Substitutions in a minibinder against a response regulator receiver domain

The target is a response regulator receiver domain-containing protein from Roseobacteraceae: MTQLSSILHVEDDADIREIARLALEMIGGLQVDQYAGGKAALDAAPSLTPDLLLLDQMMPEMSGEETLGKLREFDHLKTVPAIFMTAQTEDSSHALMARTDAIGFVTKPFDPMTLTDQLRDMLAEHDT

The starting design is a 64-residue minibinder: PKPPRRLKSEEEREKDLERVVKLYEKVKKRKDKGGDGGSEYTDVLIQQLEQLIKALEEKLEKED

The predicted pose of the binder on its target:
């Protein structure tokens, strides 16, 4: 069972990124390494050891799906669970799940009080 | 190896509350400056920040 303590988070909106950091760190007690886009996350990836990849899907230049694909090119990240954050419809989110190895998605707007528990529940279900 | 989770001190939690309040004020001023043109996006941010502020205030009130 994967224990959640460290997240690689990619989100291009600075306000959403800060709210997520506060929710995950202050409420969830997690370490969060955050990046404003896929390229920045890829540049940092060799030095990171996250327990979870949390990727916003709708980002300019590089989508969350594209970012995940490129992160999977690093050996140490090939099996790290991935969860998308998305405002898309449930049908679009399930299609995204079918195209990737992501284990779930979180709909935006997210609840900062329950976000960490939501992620932990997804990880627990995946590990079964 | 991943570092274990650590408990934050009361001083650290007070600083976190200050960060949340500052961001709340920033977003609130953005909405006020826009008049009735406030976006659905800005309203969501305000709601999220109000939830965080309430939670942090409650934790601080319950600890000596």
């Amino acid at each position: 069972m994967t224990q959640l303590s460290s997240i690689l988070h990619v989100e291009d909106d600075a306000d959403i990124r800060e709210i997520a950091r506060l929710a995950l760190e202050m409420i969830g007690g997690l370490q969060v390494d955050q990046y404003a886009g896929g390229k920045a996350a890829l540049d940092a990836a060799p030095s990171l050891t996250p327990d979870l990849l949390l990727l916003d899907q709708m980002m300019p230049e590089m989508s969350g799906e594209e970012t995940l694909g490129k992160l999977r090119e690093f050996d140490h990240l090939k099996t790290v669970p991935a969860i998308f954050m998305t405002a898309q419809t449930e049908d679009s989110s399930h299609a995204l799940m079918a195209r990737t190895d992501a284990i779930g998605f979180v709909t935006k707007p997210f609840d900062p009080m329950t976000l960490t528990d939501q992620l932990r529940d997804m990880l627990a279900e995946h590990d079964t | 190896p991943k570092p274990p989770r650590r408990l934050k001190s009361e001083e650290e939690r007070e600083k976190d509350l200050e960060r949340v309040v500052k961001l709340y004020e920033k977003v609130k001023k953005r909405k006020d400056k826009g008049g009735d043109g406030g976006s659905e996006y800005t309203d969501v941010l305000i709601q999220q920040l109000e939830q965080l502020i309430k939670a942090l205030e409650e934790k601080l009130e319950k600890e000596d």

The site on the target combines a hydrophobic helical face (Ile16, Ile19, Leu22, Ala23, Met26, Ile27) with a loop running from Pro109 to Met113. Charged target residues lie alongside, including Asp13, Asp15, Glu18, Arg21, Glu25 and Asp111. The binder meets this surface with two helices.

All structures and binding effects here are computed rather than measured, and they may be mistaken. Each mutant is made from, and compared with, the current lead, meaning the best design so far.

Is binding better after Y41F/L56M, or not?

Prediction: Not. It's worse, and the starting design stays. In the binder's second helix, Tyr41 hydrogen-bonds to target Asp13 and rests against target Ile16, while binder Leu56 touches target Met26. The mutant has no reliably modelled position on the target. Phenylalanine lacks the hydroxyl for that hydrogen bond, which may matter, but the methionine could also contribute.

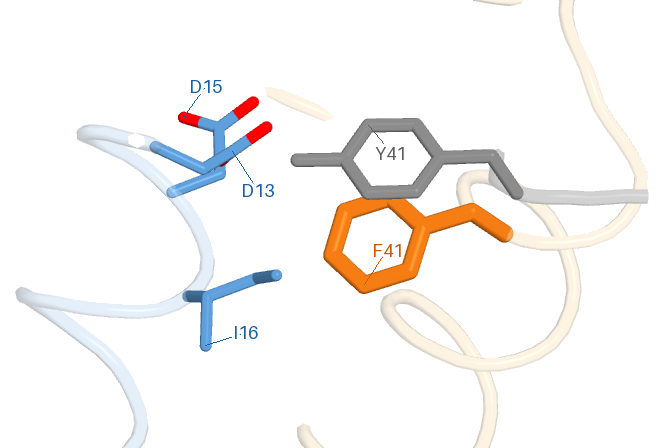
Y41F beside target Asp13, Asp15 and Ile16, with the old side chain gray, the new one orange and target residues blue. The close-ups each come from a single predicted structure, whose polar contacts are dashed; only those that persist from model to model count as bonds in the text.

Is K26R/L52R an upgrade?

Prediction: No, a downgrade, so it is dropped. Lys26, in the binder's first helix, forms a salt bridge with target Asp15, and Leu52, in its second, sits against target Ile27 and Pro112. How the mutant docks is uncertain. Arginine preserves the charge at 26 but brings one into nonpolar surroundings at 52, which seems the likelier problem.

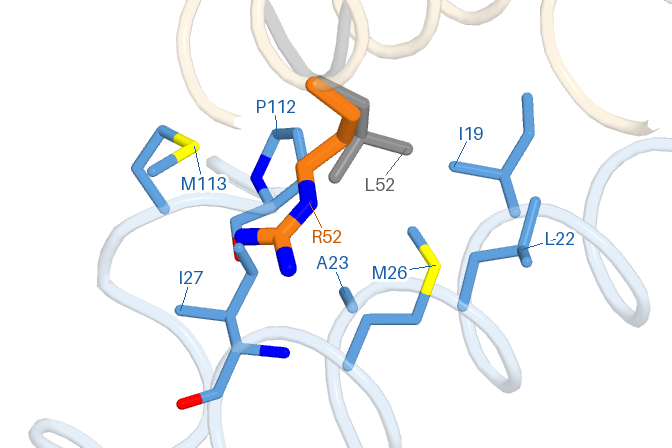
L52R laid onto the earlier pose, among target Ile19, Leu22, Ala23, Met26, Ile27 and Pro112.

Does R13Y make this binder stickier to the target?

Prediction: Yes, stickier, and it becomes the current lead. Arg13, early in the binder's first helix, has no lasting contact with the target, whereas tyrosine lies against target Met26. Aromatic rings pair well with methionine's flexible, sulfur-containing side chain, so this added packing plausibly explains the gain.

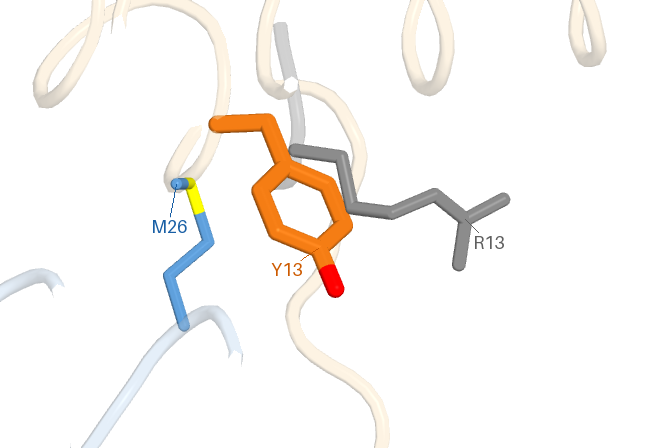
R13Y beside target Met26.

Does D16E/Q51R make the binder–target association less stable?

Prediction: No, stability is about the same, and neither substitution is kept. In the current lead, binder Asp16 only grazes target Leu22. The longer glutamate packs against target Leu22 and Met26 and pairs with Arg21, but also nears the target's negative Glu18. On the second helix, binder Gln51 touches target Pro112 and Met113; arginine keeps Met113 and trades Pro112 for a salt bridge to target Asp111. Gains and costs may cancel.

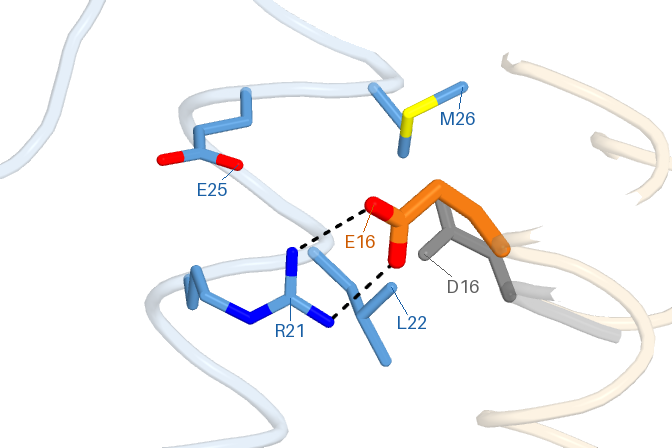
D16E with target Arg21, Leu22, Glu25 and Met26.

Should I prioritize Y13D/Q48W when choosing which binders to make?

Prediction: No, deprioritize it; binding falls, and the current lead stands. Binder Tyr13 covers target Met26. Binder Gln48, in the second helix, fits against target Ile19 and Pro112 and hydrogen-bonds to the backbone of target Phe110. No dependable arrangement emerges for the mutant. Aspartate is a poor partner for methionine, and bulky tryptophan may be unable to reproduce glutamine's fit, so either could be responsible.

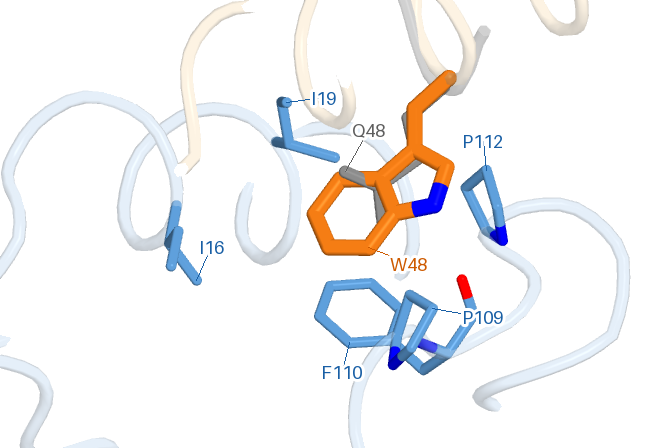
Q48W with target Ile16, Ile19, Pro109, Phe110 and Pro112.

Consider Y13L/L52I. Does it raise, lower, or preserve binding to the target?

Prediction: It preserves binding, and the current lead is retained. Leucine at binder position 13 loses the tyrosine's contact with target Met26. Binder Leu52 here touches target Leu22 and Pro112, and isoleucine reaches Ile19 and Met26 as well. Broader packing at 52 may offset the loss at 13.

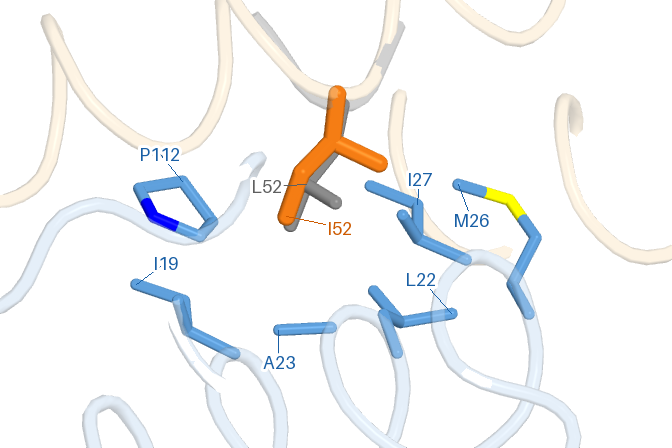
L52I among target Ile19, Leu22, Ala23, Met26, Ile27 and Pro112.

Is binding better after R5S, or not?

Prediction: Not better; unchanged, so binder Arg5 stays. This position lies in the binder's opening loop, where neither arginine nor serine holds a steady contact with the target in this comparison. Removing the charge therefore seems to cost little.

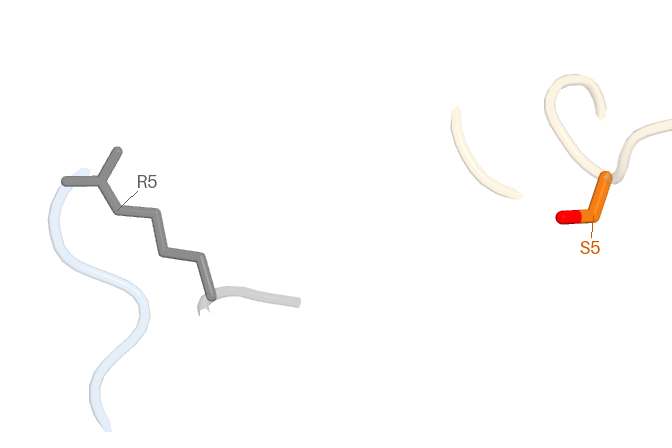
R5S, with the old binder laid onto the new pose.

Is L45K/L56A an upgrade?

Prediction: Yes, an upgrade, and both substitutions carry forward. Leu45, in the binder's second helix, lies against target Asp15 and Ile19. Lysine keeps that packing, extends it to target Ile16, and forms salt bridges with target Asp13 and Asp15. Its hydrocarbon stem and charged tip appear to suit this border between greasy and acidic surface. Binder Ala56 still touches target Met26, as leucine does, while binder Tyr41 loses its contacts with target Asp13 and Ile16. Lysine offers the readier explanation, but it is not tested alone.

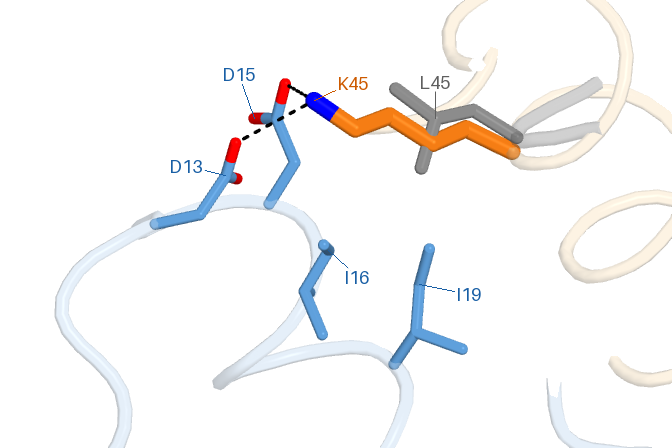
L45K with target Asp13, Asp15, Ile16 and Ile19.

Does P1S/V20A make this binder stickier to the target?

Prediction: Yes, stickier, and this mutant takes over as the current lead. Neither proline nor serine at the binder's first position engages the target. Val20, in its first helix, presses on target Leu22, which the smaller alanine only brushes. These contacts do not explain the gain.

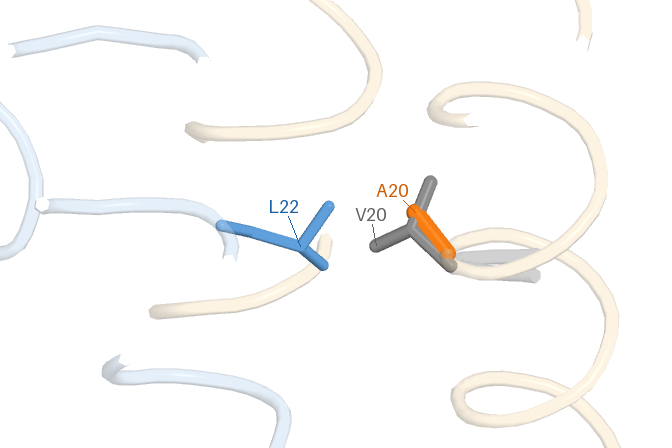
V20A beside target Leu22.

Does S39A make the binder–target association less stable?

Prediction: No, stability hardly moves, and serine is kept. Binder Ser39 sits in the loop between the helices, and neither it nor alanine makes lasting contact with the target. Its hydroxyl appears unimportant to the interface.

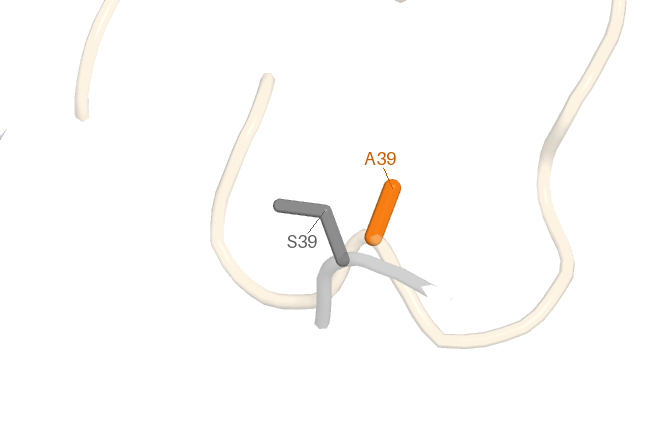
S39A, with no target residue near enough to draw.

Should I prioritize D16F when choosing which binders to make?

Prediction: Yes, prioritize it; binding rises, and Phe16 joins the current lead. At this stage binder Asp16 forms a salt bridge with target Arg21 and touches Leu22 and Met26. Phenylalanine gives up the bridge and lies against target Glu25 and Met26.

Further along the first helix, binder Arg19 gains packing against target Leu22 and a salt bridge with target Glu25, and binder Leu23 reaches target Ile19. Binder Leu52 loses touch with target Ile27. The ring beside methionine, together with these new first-helix contacts, probably outweighs the losses.

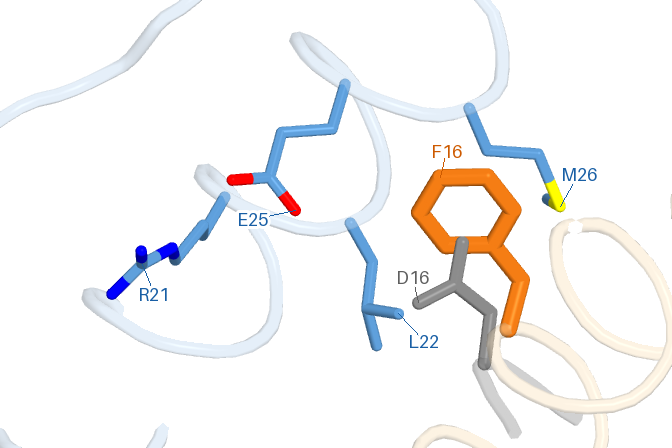
D16F with target Arg21, Leu22, Glu25 and Met26.

Consider E18A/D64Q. Does it raise, lower, or preserve binding?

Prediction: It preserves binding and is not adopted. The binder's own Glu18 is in its first helix, and Asp64 ends its chain. Neither position engages the target before or after, which may be why removing their negative charges matters so little.

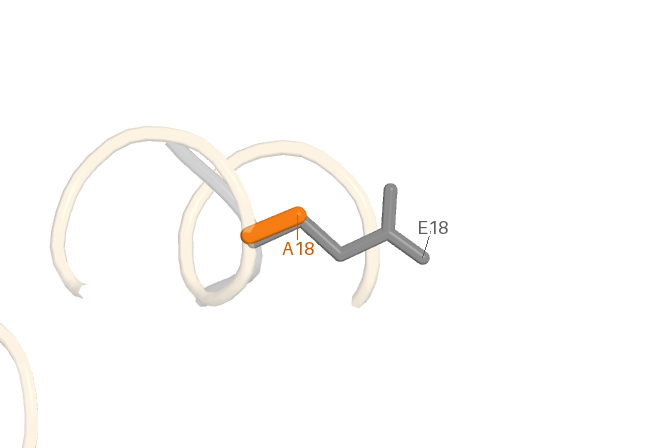
Binder substitution E18A, with no target residue in drawing range.

Is binding better after Q48R/L52Y, or not?

Prediction: Not. It's far worse, and the current lead holds. Binder Gln48 supplies the hydrogen bond to the target's Phe110 backbone, and binder Leu52 now nestles among target Leu22, Ala23, Met26 and Pro112. The mutant cannot be placed with confidence. Both replacements are larger and may crowd the middle of the interface, though their effects cannot be separated.

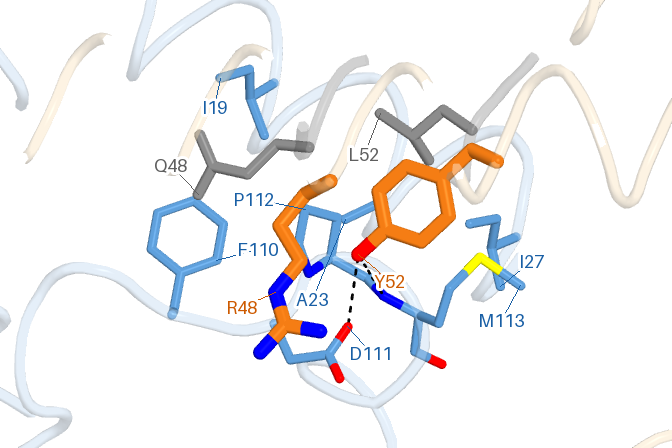
Q48R/L52Y with target Ile19, Ala23, Ile27 and Phe110 through Met113.

Is L52E an upgrade?

Prediction: No, a large downgrade, so leucine stays. Binder Leu52's partners, target Leu22, Ala23, Met26 and Pro112, are all nonpolar, and with glutamate no trustworthy complex emerges. This lone substitution shows the position's sensitivity. The likely cost is stripping water from a carboxylate that finds no compensating partner there.

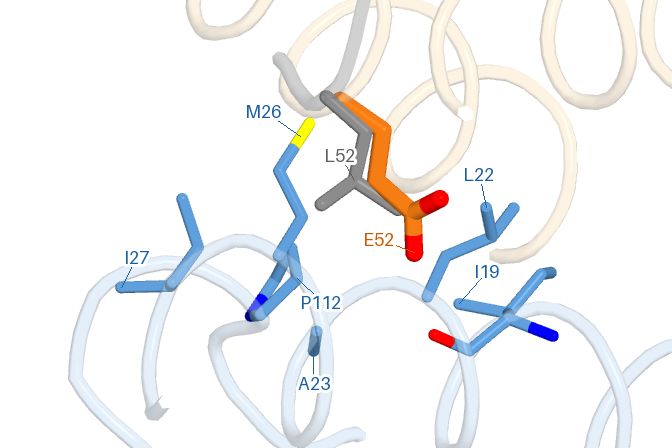
L52E laid onto the earlier pose, among target Ile19, Leu22, Ala23, Met26, Ile27 and Pro112.

Does P4L make this binder stickier to the target?

Prediction: No, about equally sticky, and it is left behind. Neither proline nor leucine at this spot in the binder's opening loop settles against the target. Elsewhere, binder Lys45 loses its packing against target Ile16, apparently at little cost.

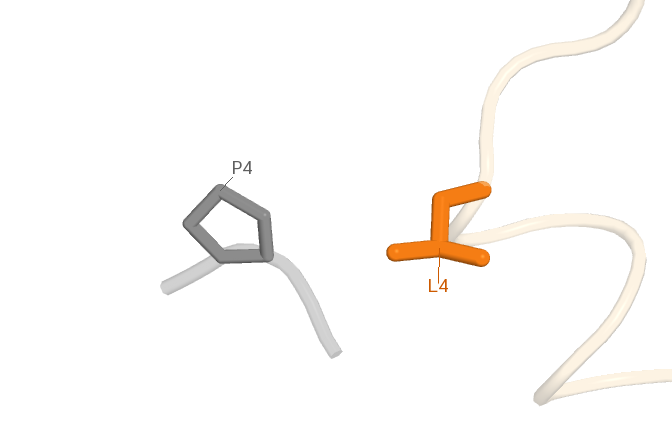
P4L, with the old binder laid onto the new pose.

Does K2S/K8F make the binder–target association less stable?

Prediction: No, stability is much the same, and both binder lysines remain. Position 2 has no steady contact either way. Lys8, in the same loop, hydrogen-bonds to the backbone of target Glu25 and touches Met26. Phenylalanine instead packs against target Glu25, Met26 and Gly29, perhaps an even exchange of a polar bond for more surface contact.

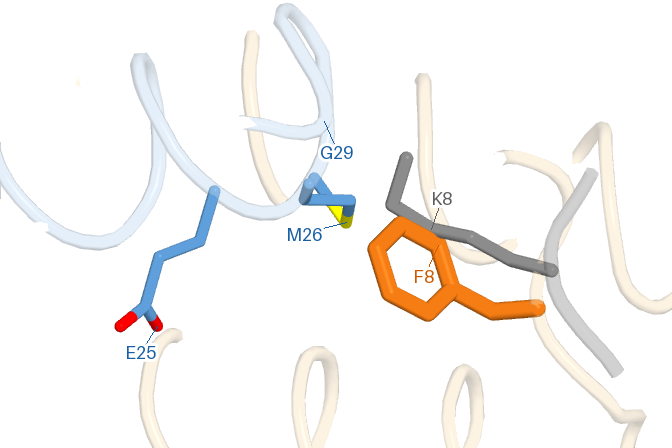
K8F with target Glu25, Met26 and Gly29.

Should I prioritize E10A when choosing which binders to make?

Prediction: There is no particular reason to; binding is unchanged, as is the current lead. Glu10, near the start of the binder's first helix, has no regular partner on the target, and alanine finds none. Binder Lys45 again slips away from target Ile16, suggesting that this contact is dispensable.

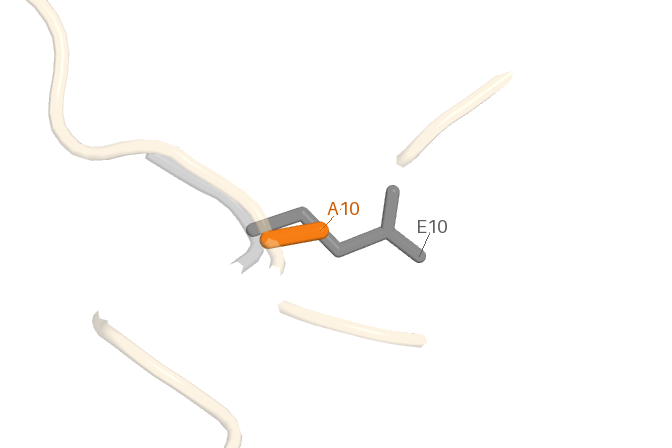
E10A, with no target residue near enough to show.

Consider Q51R/A55G. Does it raise, lower, or preserve binding?

Prediction: It lowers binding sharply and is discarded. Arginine at binder position 51 again keeps target Met113 and exchanges packing against Pro112 for a salt bridge with Asp111. Binder Ala55 rests on target Met113, which glycine scarcely reaches, and binder Leu23 loses target Ile19. Since Q51R appears earlier in a neutral mutant, suspicion falls on glycine, which removes a methyl group and tends to loosen helices. The backgrounds differ, however, and A55G is not tested alone.

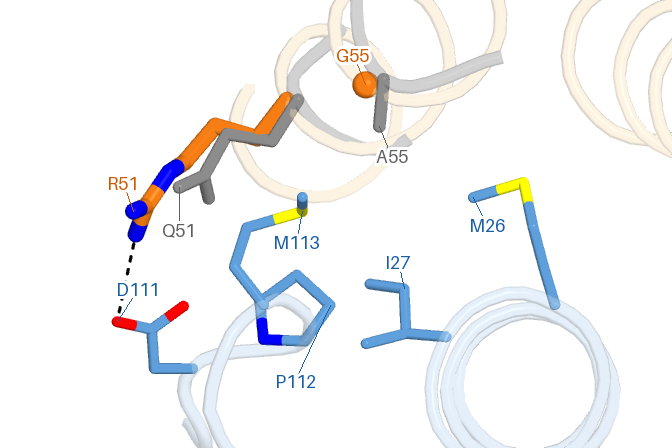
Q51R/A55G with target Met26, Ile27, Asp111, Pro112 and Met113.

Is binding better after K8F/V44T, or not?

Prediction: Not better; unchanged, and neither substitution is kept. Binder Phe8 once more replaces lysine's hydrogen bond to the target backbone with packing against target Glu25, Met26 and Gly29. In the binder's second helix, Val44 touches target Pro109, and so does threonine, probably because the two have similar branched shapes.

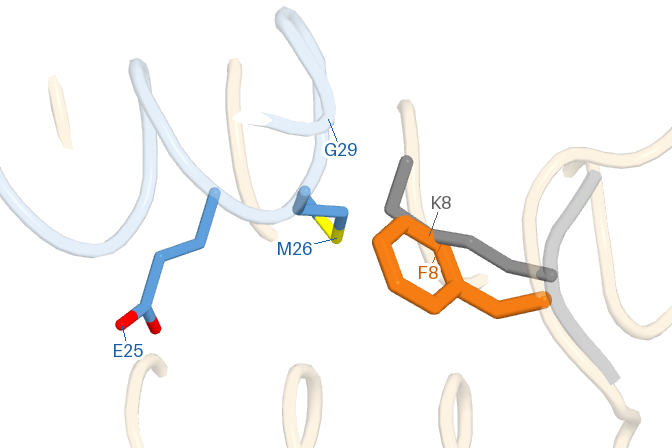
K8F beside target Glu25, Met26 and Gly29.

The best design overall carries P1S/R13Y/D16F/V20A/L45K/L56A. It is predicted to bind far better than the start, with a confidently modelled interface: SKPPRRLKSEEEYEKFLERAVKLYEKVKKRKDKGGDGGSEYTDVKIQQLEQLIKAAEEKLEKED

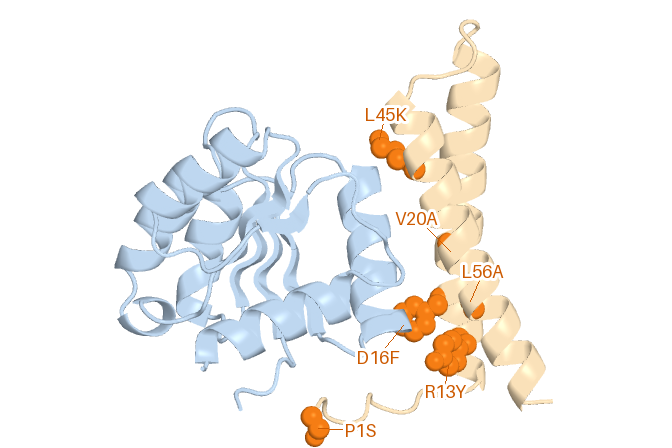
The final complex, with the target pale blue, the binder pale orange and side chains that differ from the start as orange spheres.

What does this target want from a binder?

At the center, the predictions favor a medium-sized aliphatic side chain at binder position 52, leucine or possibly isoleucine, between the target's helix and its Pro112. They also favor keeping binder Gln48 for its hydrogen bond to the target's Phe110 backbone. Binder Leu23 and Leu49 cover target Ile19, while binder Val44, Gln51 and Ala55 line the target's loop.

Around that center, the predictions favor aromatic rings at binder positions 13 and 16, against target Met26. Positive side chains suit the acidic rim: binder Lys45 pairs with target Asp13 and Asp15, binder Arg30 with target Asp15, and binder Arg19 with target Glu18 and Glu25. The gains involving binder Ser1, Ala20, Lys45 and Ala56 come from paired substitutions, so their individual worth is uncertain.

The clearest thing to avoid is glutamate at binder position 52. Mutants with arginine or tyrosine there, a bulkier residue at 48 or glycine at 55 are also predicted to bind worse, though each carries a second substitution. Substitutions confined to the binder's loops leave predicted binding about where it is.